# Interface variants of a minibinder against a Bacillus YopX domain protein

The starting design was a 65-residue minibinder that lay against a YopX protein domain-containing protein from Bacillus, mainly through one strand and one helix.

Starting design: QFELENLRRIRRKSGTIAFVDLKTGRVYSERQLRRIIERHLKEGTLVGYPDEEIIERIKSKDLNV

Target: MDNIKIRYVFRHKASGNIEMKWYNIAQLEARAAAELSPAFSDEYELISRDLYTGLKDKNGREIYEGDIIHCVHWFFDGNEIEEHFTASVGFRDGSFTLENINSRYYSDYTAEENGKGICWIGDINYCEEDYEVIGDVYRNPDLLEATK

The predicted pose of the binder on its target:
């Protein structure tokens, strides 16, 4: 229960600015009770509810669905190769994924969409030091379309 | 699931030891592999006959201080 966390993502209607608020189950239950009273500002719209993955990056930052992470994987194909790539964090078929992967050396993606790889986080033997949150799909969508 | 029989020990140019998962081609440091194996043991998802040397390194906590 204490590891169940949700990130609410709001967009200011007039400016388009993105705001985020983080809640655990107890906080959401308290808010539900309070909704029998006046609610949130009409200036904001909820655009997403992002699940916490239960994982942290190399800096101790909590990783949520919708985050964009920089990944470093090491591979061996006759020589040891250090592979750097970006991915977005998604959720498919009941578990978290790394998506929008553009990596030549990560050949065993469990799925592929629009020419980019998808792999389930449970399949990659996660180690914090290999990952870093660098943004999110709401503020930084261009990080997934990097040309260099 | 994590299959220990796919692991092979390699020596990096620095002289340190690393491990290749022959199924995926992934390379793990000794410290990473220890954490990975401990997690799979806890979850009951570790499979296969381990290389005896790998098991000895993992069990030898007194030597990794």
């Amino acid at each position: 229960m204490d590891n169940i966390k949700i990130r609410y993502v709001f967009r200011h209607k007039a400016s388009g600015n993105i705001e985020m608020k983080w809640y655990n189950i107890a906080q959401l239950e308290a808010r539900a009770a309070a909704e029998l009273s006046p609610a949130f500002s009409d200036e904001y719209e909820l655009i997403s509810r992002d699940l916490y993955t239960g994982l942290k990056d190399k800096n101790g930052r909590e990783i949520y669905e919708g985050d964009i992470i920089h990944c470093v994987h090491w591979f061996f194909d006759g020589n040891e190769i250090e592979e750097h790539f970006t991915a977005s964090v998604g959720f498919r078929d009941g578990s978290f994924t790394l998506e929008n992967i553009n990596s030549r050396y990560y050949s065993d993606y469990t799925a592929e969409e629009n020419g980019k790889g998808i792999c389930w986080i449970g399949d990659i033997n996660y180690c914090e030091e290999d990952y870093e949150v660098i943004g999110d799909v709401y503020r930084n969508p261009d990080l997934l379309e990097a040309t260099k | 699931q994590f299959e220990l029989e796919n692991l092979r020990r390699i020596r990096r140019k620095s002289g340190t030891i690393a491990f290749v998962d022959l199924k995926t081609g992934r390379v793990y440091s000794e410290r990473q592999l220890r954490r990975i194996i401990e997690r799979h043991l806890k979850e009951g998802t570790l499979v296969g006959y381990p290389d005896e040397e790998i098991i000895e390194r993992i069990k030898s906590k007194d030597l990794n201080v």

All structures and outcomes here were computed, not measured.

Binder strand 3 formed backbone hydrogen bonds with target W74 and F76, while R12 on binder strand 1 made a salt bridge with target E80. Binder helix 1 covered the target segment from N125 to D130. Each design was made from, and compared with, the best one so far, called the incumbent. Edits always refer to the binder.

## The binder sheet and its periphery

R26W+Y28H had a strongly negative predicted effect. On strand 3, R26 had rested against target H73 and F75 and hydrogen-bonded to the I124 backbone, while Y28 had hydrogen-bonded to target N125. The variant could not be placed reliably. Rigid tryptophan and shorter histidine may have missed these polar partners, but their effects were not separated.

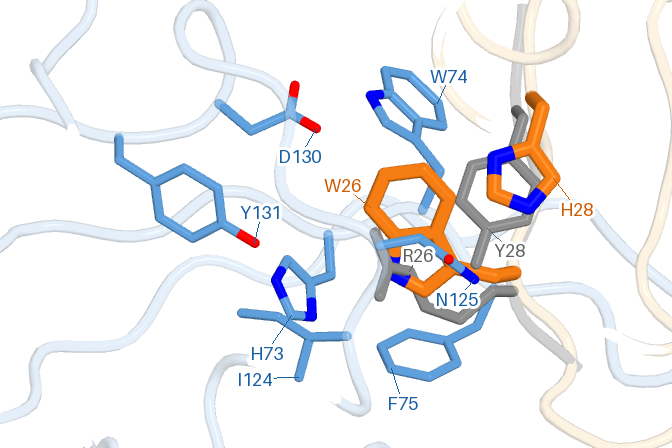
R26W+Y28H on the earlier pose, with old side chains gray, new ones orange and target residues, including H73, F75, I124 and N125, blue. Here and below, any dashes link polar atoms that lie close in one sampled model; the text counts only contacts that most of the models share.

For K61L, the predicted effect was strongly negative. This loop lysine had no persistent contact with the target, yet with leucine no dependable binding pose emerged. The contacts did not explain the result.

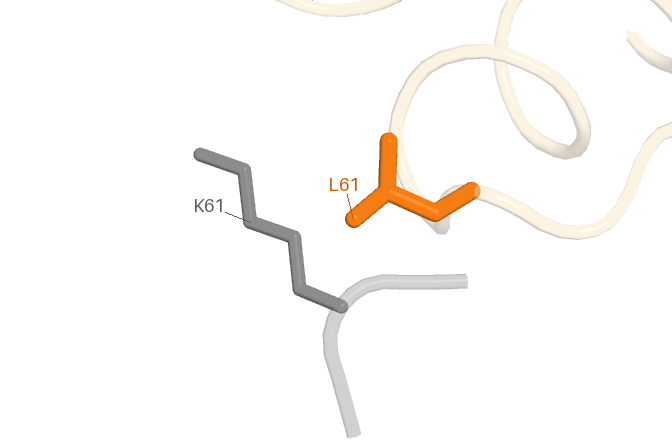
K61L on the earlier pose, with no target residue close enough to draw.

R12E was strongly negative in the prediction. The strand 1 arginine had paired with target E80, and the variant had no reliable placement. Reversing the charge probably replaced that attraction with repulsion between two carboxylates.

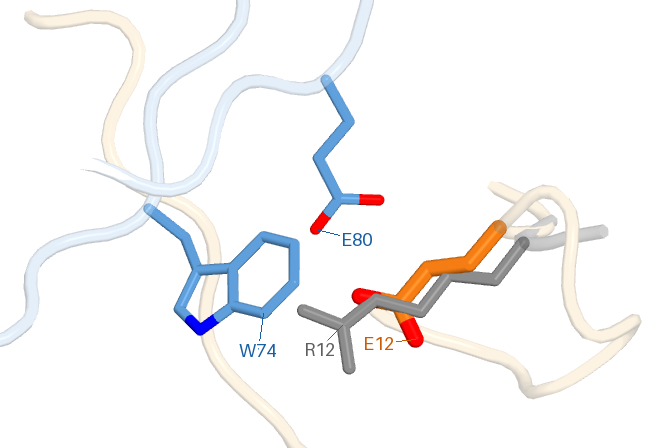
R12E on the earlier pose, beside target W74 and E80.

L41I had a positive predicted effect, and this design became the incumbent. Neither residue at this helix 1 position touched the target consistently, so any benefit from the altered branching was presumably indirect.

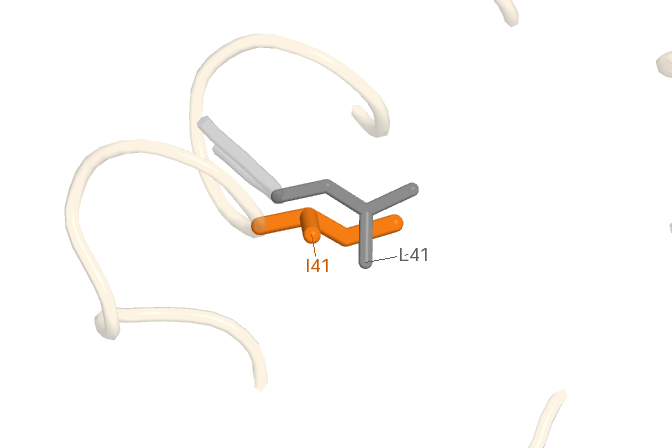
L41I, with no target residue in drawing range.

With V20K+Y28R, the predicted effect was large and negative. V20 on strand 2 had packed against target F76, and Y28 against target N125. No trustworthy pose remained. A charge beside the F76 ring, the loss of tyrosine's packing and hydrogen bond, or both could have been responsible.

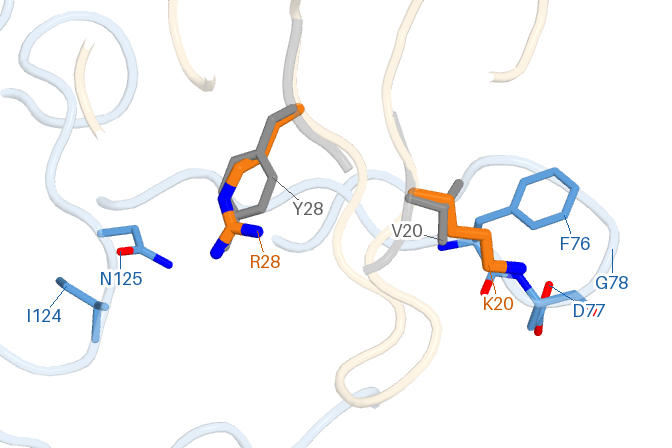
V20K+Y28R on the earlier pose, near target F76, I124 and N125.

The prediction for R12M+Y28W was strongly negative, and the binder's placement became uncertain. Methionine could not reproduce the salt bridge from R12 to target E80, and tryptophan lacked the hydroxyl that Y28 offered near target N125. Either loss may have mattered.

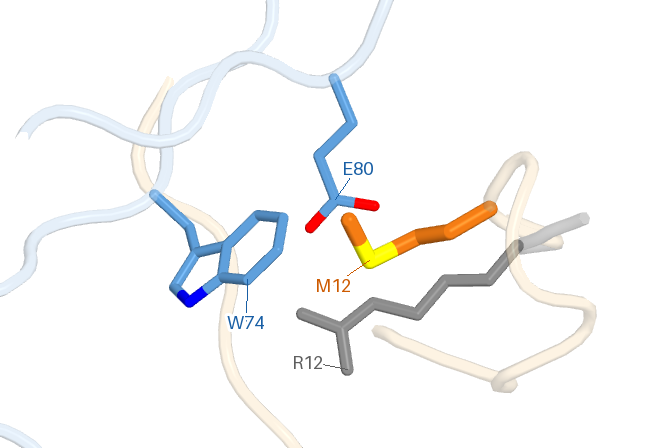
R12M on the earlier pose, with target W74 and E80.

K61L, now in the L41I background, had a negative predicted effect. Neither lysine nor leucine held a lasting target contact, so the interface again offered no explanation.

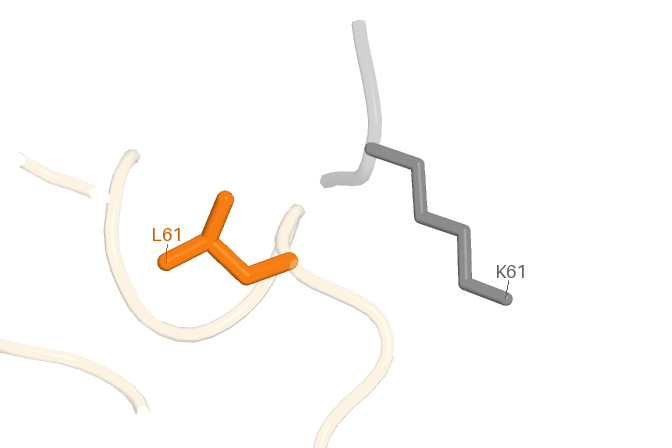
K61L, with the old binder laid onto the new pose and no target residue in drawing range.

A18G+K61L gave a positive predicted effect, and both edits were carried forward. Neither site contacted the target steadily, but binder K13 gained packing and backbone hydrogen bonding with target E80, while binder V27 lost its E80 contact. Since K61L alone had been unfavorable on the same incumbent, A18G made the difference in this pairing. Removing a methyl group from strand 2 may have let the K13 loop settle closer to the target.

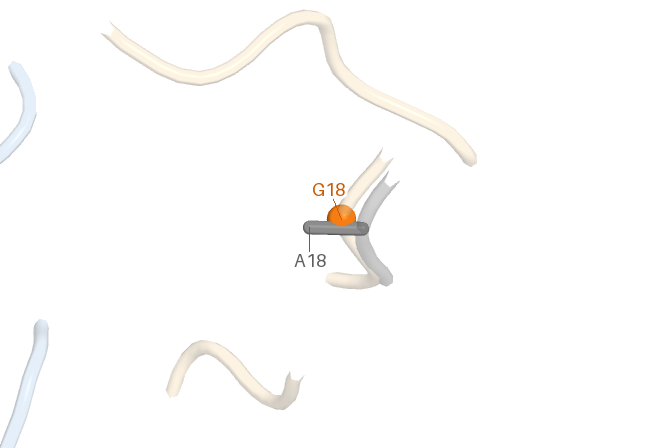
A18G, with no target residue near enough to show.

I10L+R12A produced a strongly negative predicted effect. In the incumbent, these strand 1 residues had contacted target F76 and E80, respectively, whereas the variant found no convincing pose. Removal of the salt bridge was a plausible cause, consistent with R12E, although leucine may also have fitted F76 less well.

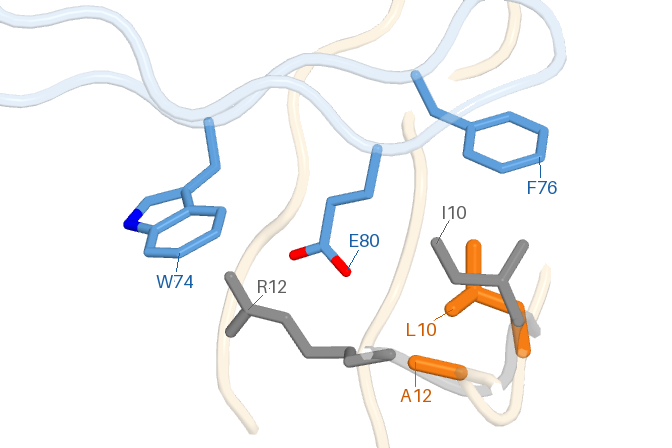
I10L+R12A on the earlier pose, facing target W74, F76 and E80.

## The pairing strand

The predicted effect of V27I+I36V was negative. I27 kept valine's backbone bond to target W74 and its packing on W74, F75 and F76, and also reached E80. On helix 1, the smaller V36 still touched target N125 but lost C127. Binder R26 gained a salt bridge with target D130. The lost packing or crowding at position 27 may have outweighed the added contacts.

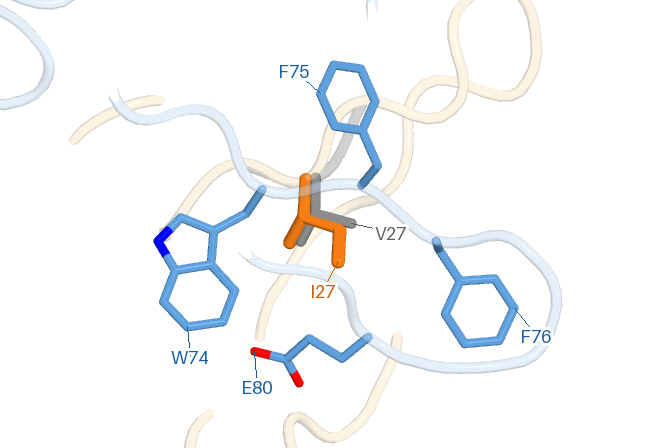
V27I among target W74, F75, F76 and E80.

R26M was strongly negative in its predicted effect and left no reliable pose. Methionine could mimic the aliphatic stem of the arginine that lay on target H73 and F75, but could not donate its hydrogen bond to the I124 backbone. This single edit suggested that a nonpolar chain was not enough here.

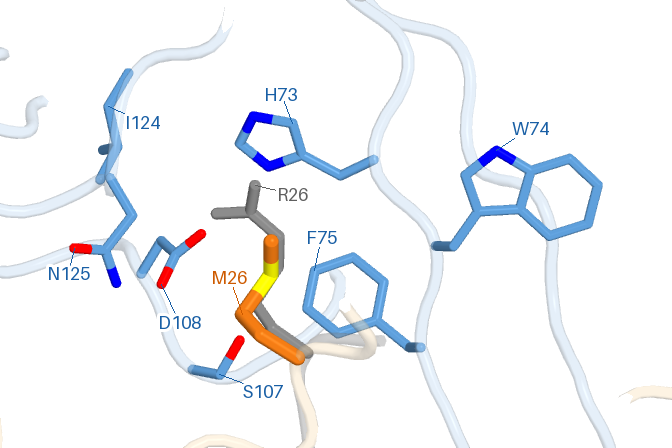
R26M on the earlier pose, near target H73, F75 and I124.

For G25S+I55F, the predicted effect was positive, and the pair entered the incumbent. S25 on strand 3 preserved glycine's backbone bond to target F76, and loop position 55 made no regular target contact before or after. Elsewhere, binder L61 began to pack against F76. That added hydrophobic contact may have helped, but neither edit could be credited alone.

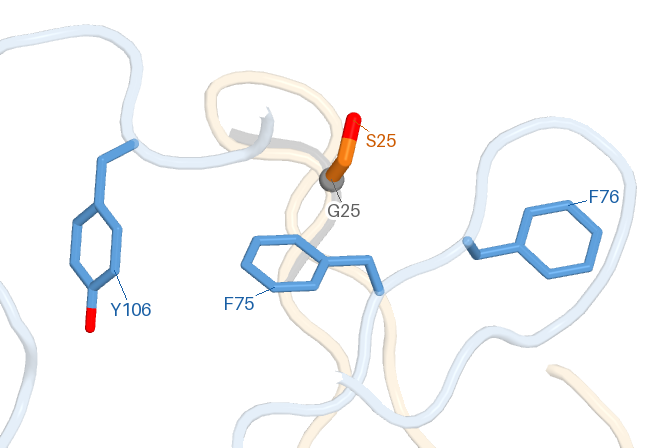
G25S beside target F75, F76 and Y106.

## The target's N125 loop and aromatic strand

R39W had a large negative predicted effect. The helix 1 arginine had hydrogen-bonded to the backbone of target Y126, whereas tryptophan only grazed target G122. Binder F2 also lost its packing on target N125, and binder L61 on target F76. The bulky ring seemed a poor substitute for a long, flexible donor.

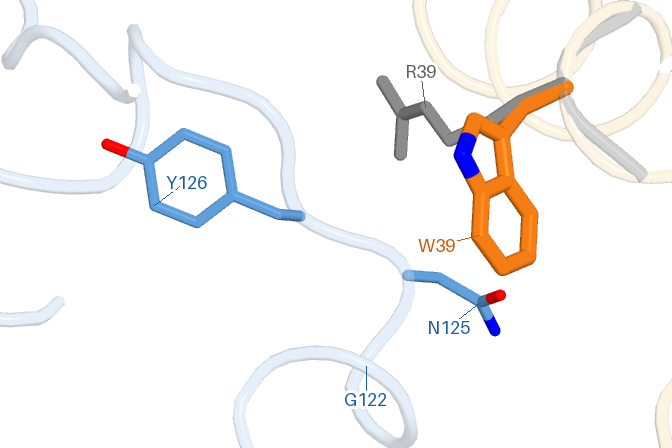
R39W near target G122, N125 and Y126.

F2Y came out negative in the prediction. The loop phenylalanine had packed against target N125, but tyrosine scarcely reached it, and binder L61 lost contact with target F76. The added hydroxyl may have displaced the ring.

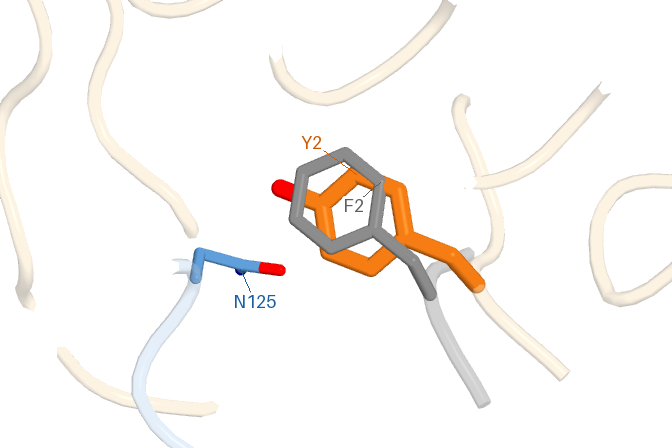
F2Y beside target N125.

R12K+S25G carried a strongly negative predicted effect. K12 still touched target E80 but formed no salt bridge, while G25 retained the backbone bond to target F76. Binder K13 lost its bond to the E80 backbone and L61 its F76 packing, although R26 gained a salt bridge with target D130. Positive charge alone may have been insufficient at position 12, but the reversion at 25 could also have contributed.

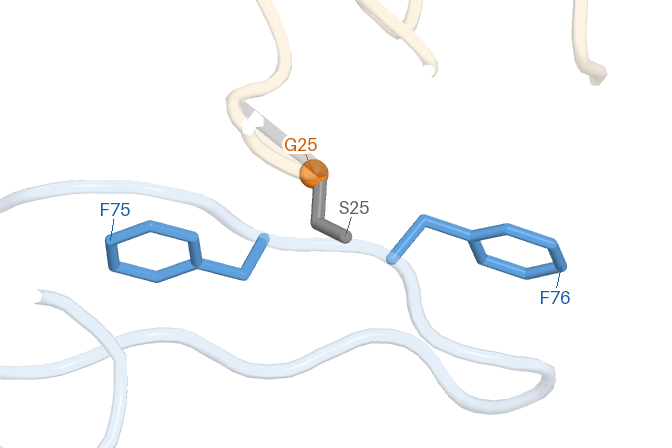
S25G alongside target F75 and F76.

With I36Q+H40R, the prediction was strongly negative. On helix 1, I36 had packed against target N125 and C127, and H40 had hydrogen-bonded to N125. The variant had no dependable pose, perhaps because glutamine made a packing site polar or arginine was too long to replace histidine.

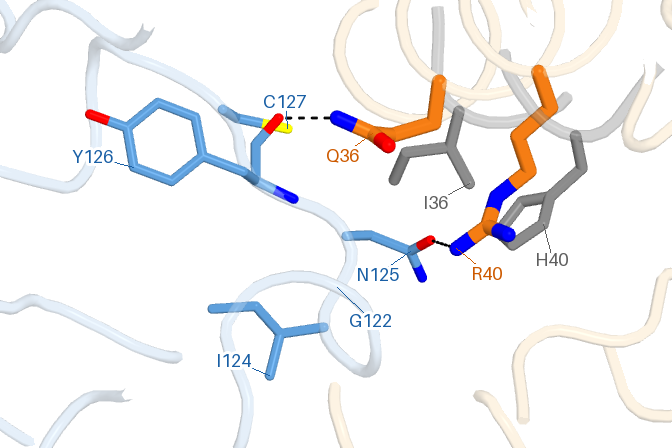
I36Q+H40R near target N125, Y126 and C127.

V27Y+R39M had a strongly negative predicted effect, and its position on the target was unresolved. Tyrosine may have crowded the space that V27 filled against target W74, F75 and F76. Methionine also could not supply the hydrogen bond from R39 to target Y126.

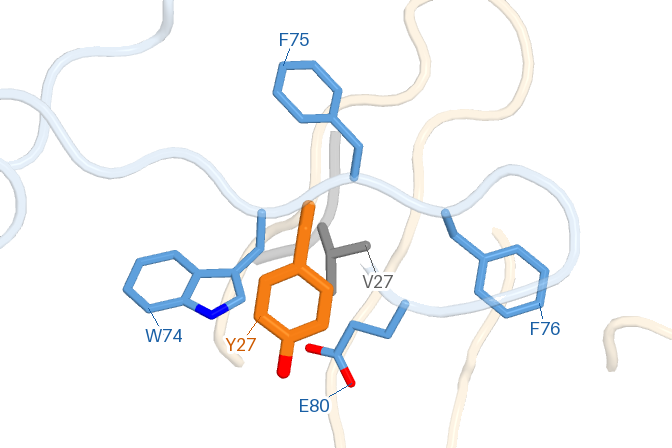
V27Y on the earlier pose, with target W74, F75, F76 and E80.

The predicted effect of T24Y+I36Q was strongly negative. Loop residue T24 had only brushed target F75, whereas I36 had packed on target N125 and C127. No credible pose was obtained. Both designs containing I36Q fared alike, which cast suspicion on glutamine without isolating it.

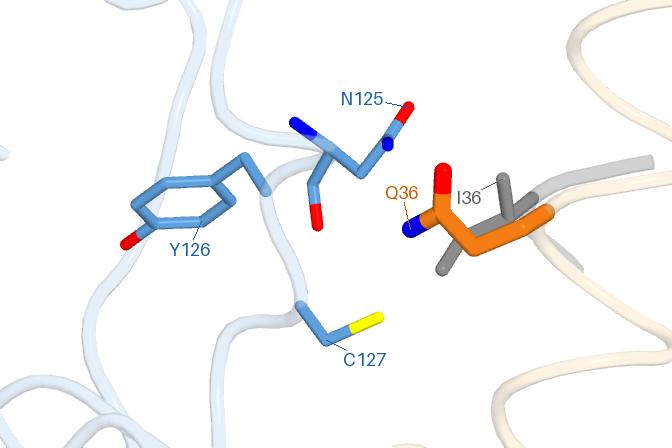
I36Q on the earlier pose, beside target N125, Y126 and C127.

## The whole interface

The best design carried A18G+G25S+L41I+I55F+K61L. Relative to the start, the combined predicted effect was strongly positive, and the interface was modelled with confidence.

Final design: QFELENLRRIRRKSGTIGFVDLKTSRVYSERQLRRIIERHIKEGTLVGYPDEEIFERIKSLDLNV

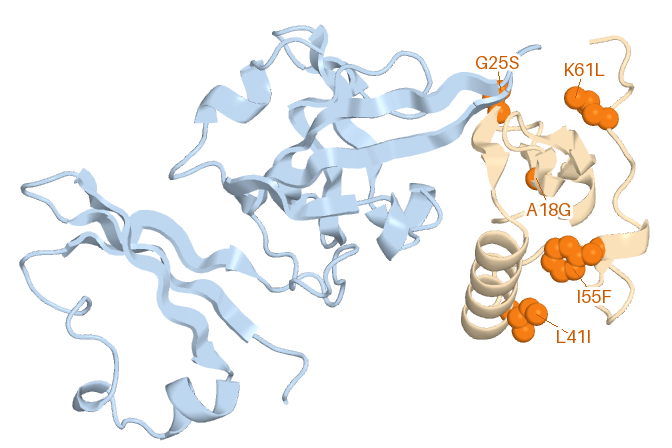
The final complex, with the target pale blue, the binder pale orange and side chains that differ from the start as orange spheres.

The predictions favored a binder that paired its backbone with target W74 and F76 through positions 27 and 25, with a compact valine at 27 and a small residue at 25. Nonpolar binder residues I10, V20 and L61 surrounded F76. Arginine was preferred at 12, for the salt bridge to target E80 alongside the contacts of binder K13, and at 26 and 39, for hydrogen bonds to the target backbone at I124 and Y126.

Around target N125 and C127, the favored binder kept F2 and I36 for packing and Y28 and H40 for hydrogen bonding, although the last three were edited only in pairs. Binder Q32 and R35 supplied polar partners for the acidic patch at target E129 and D130 and were never varied.

The predictions disfavored replacing the arginines at 12, 26 and 39 or adding a hydroxyl at 2. Less certainly, they disfavored extra bulk at 27 and polar side chains at 20 or 36. The gains came from edits that left the established contact side chains in place and adjusted the binder around them.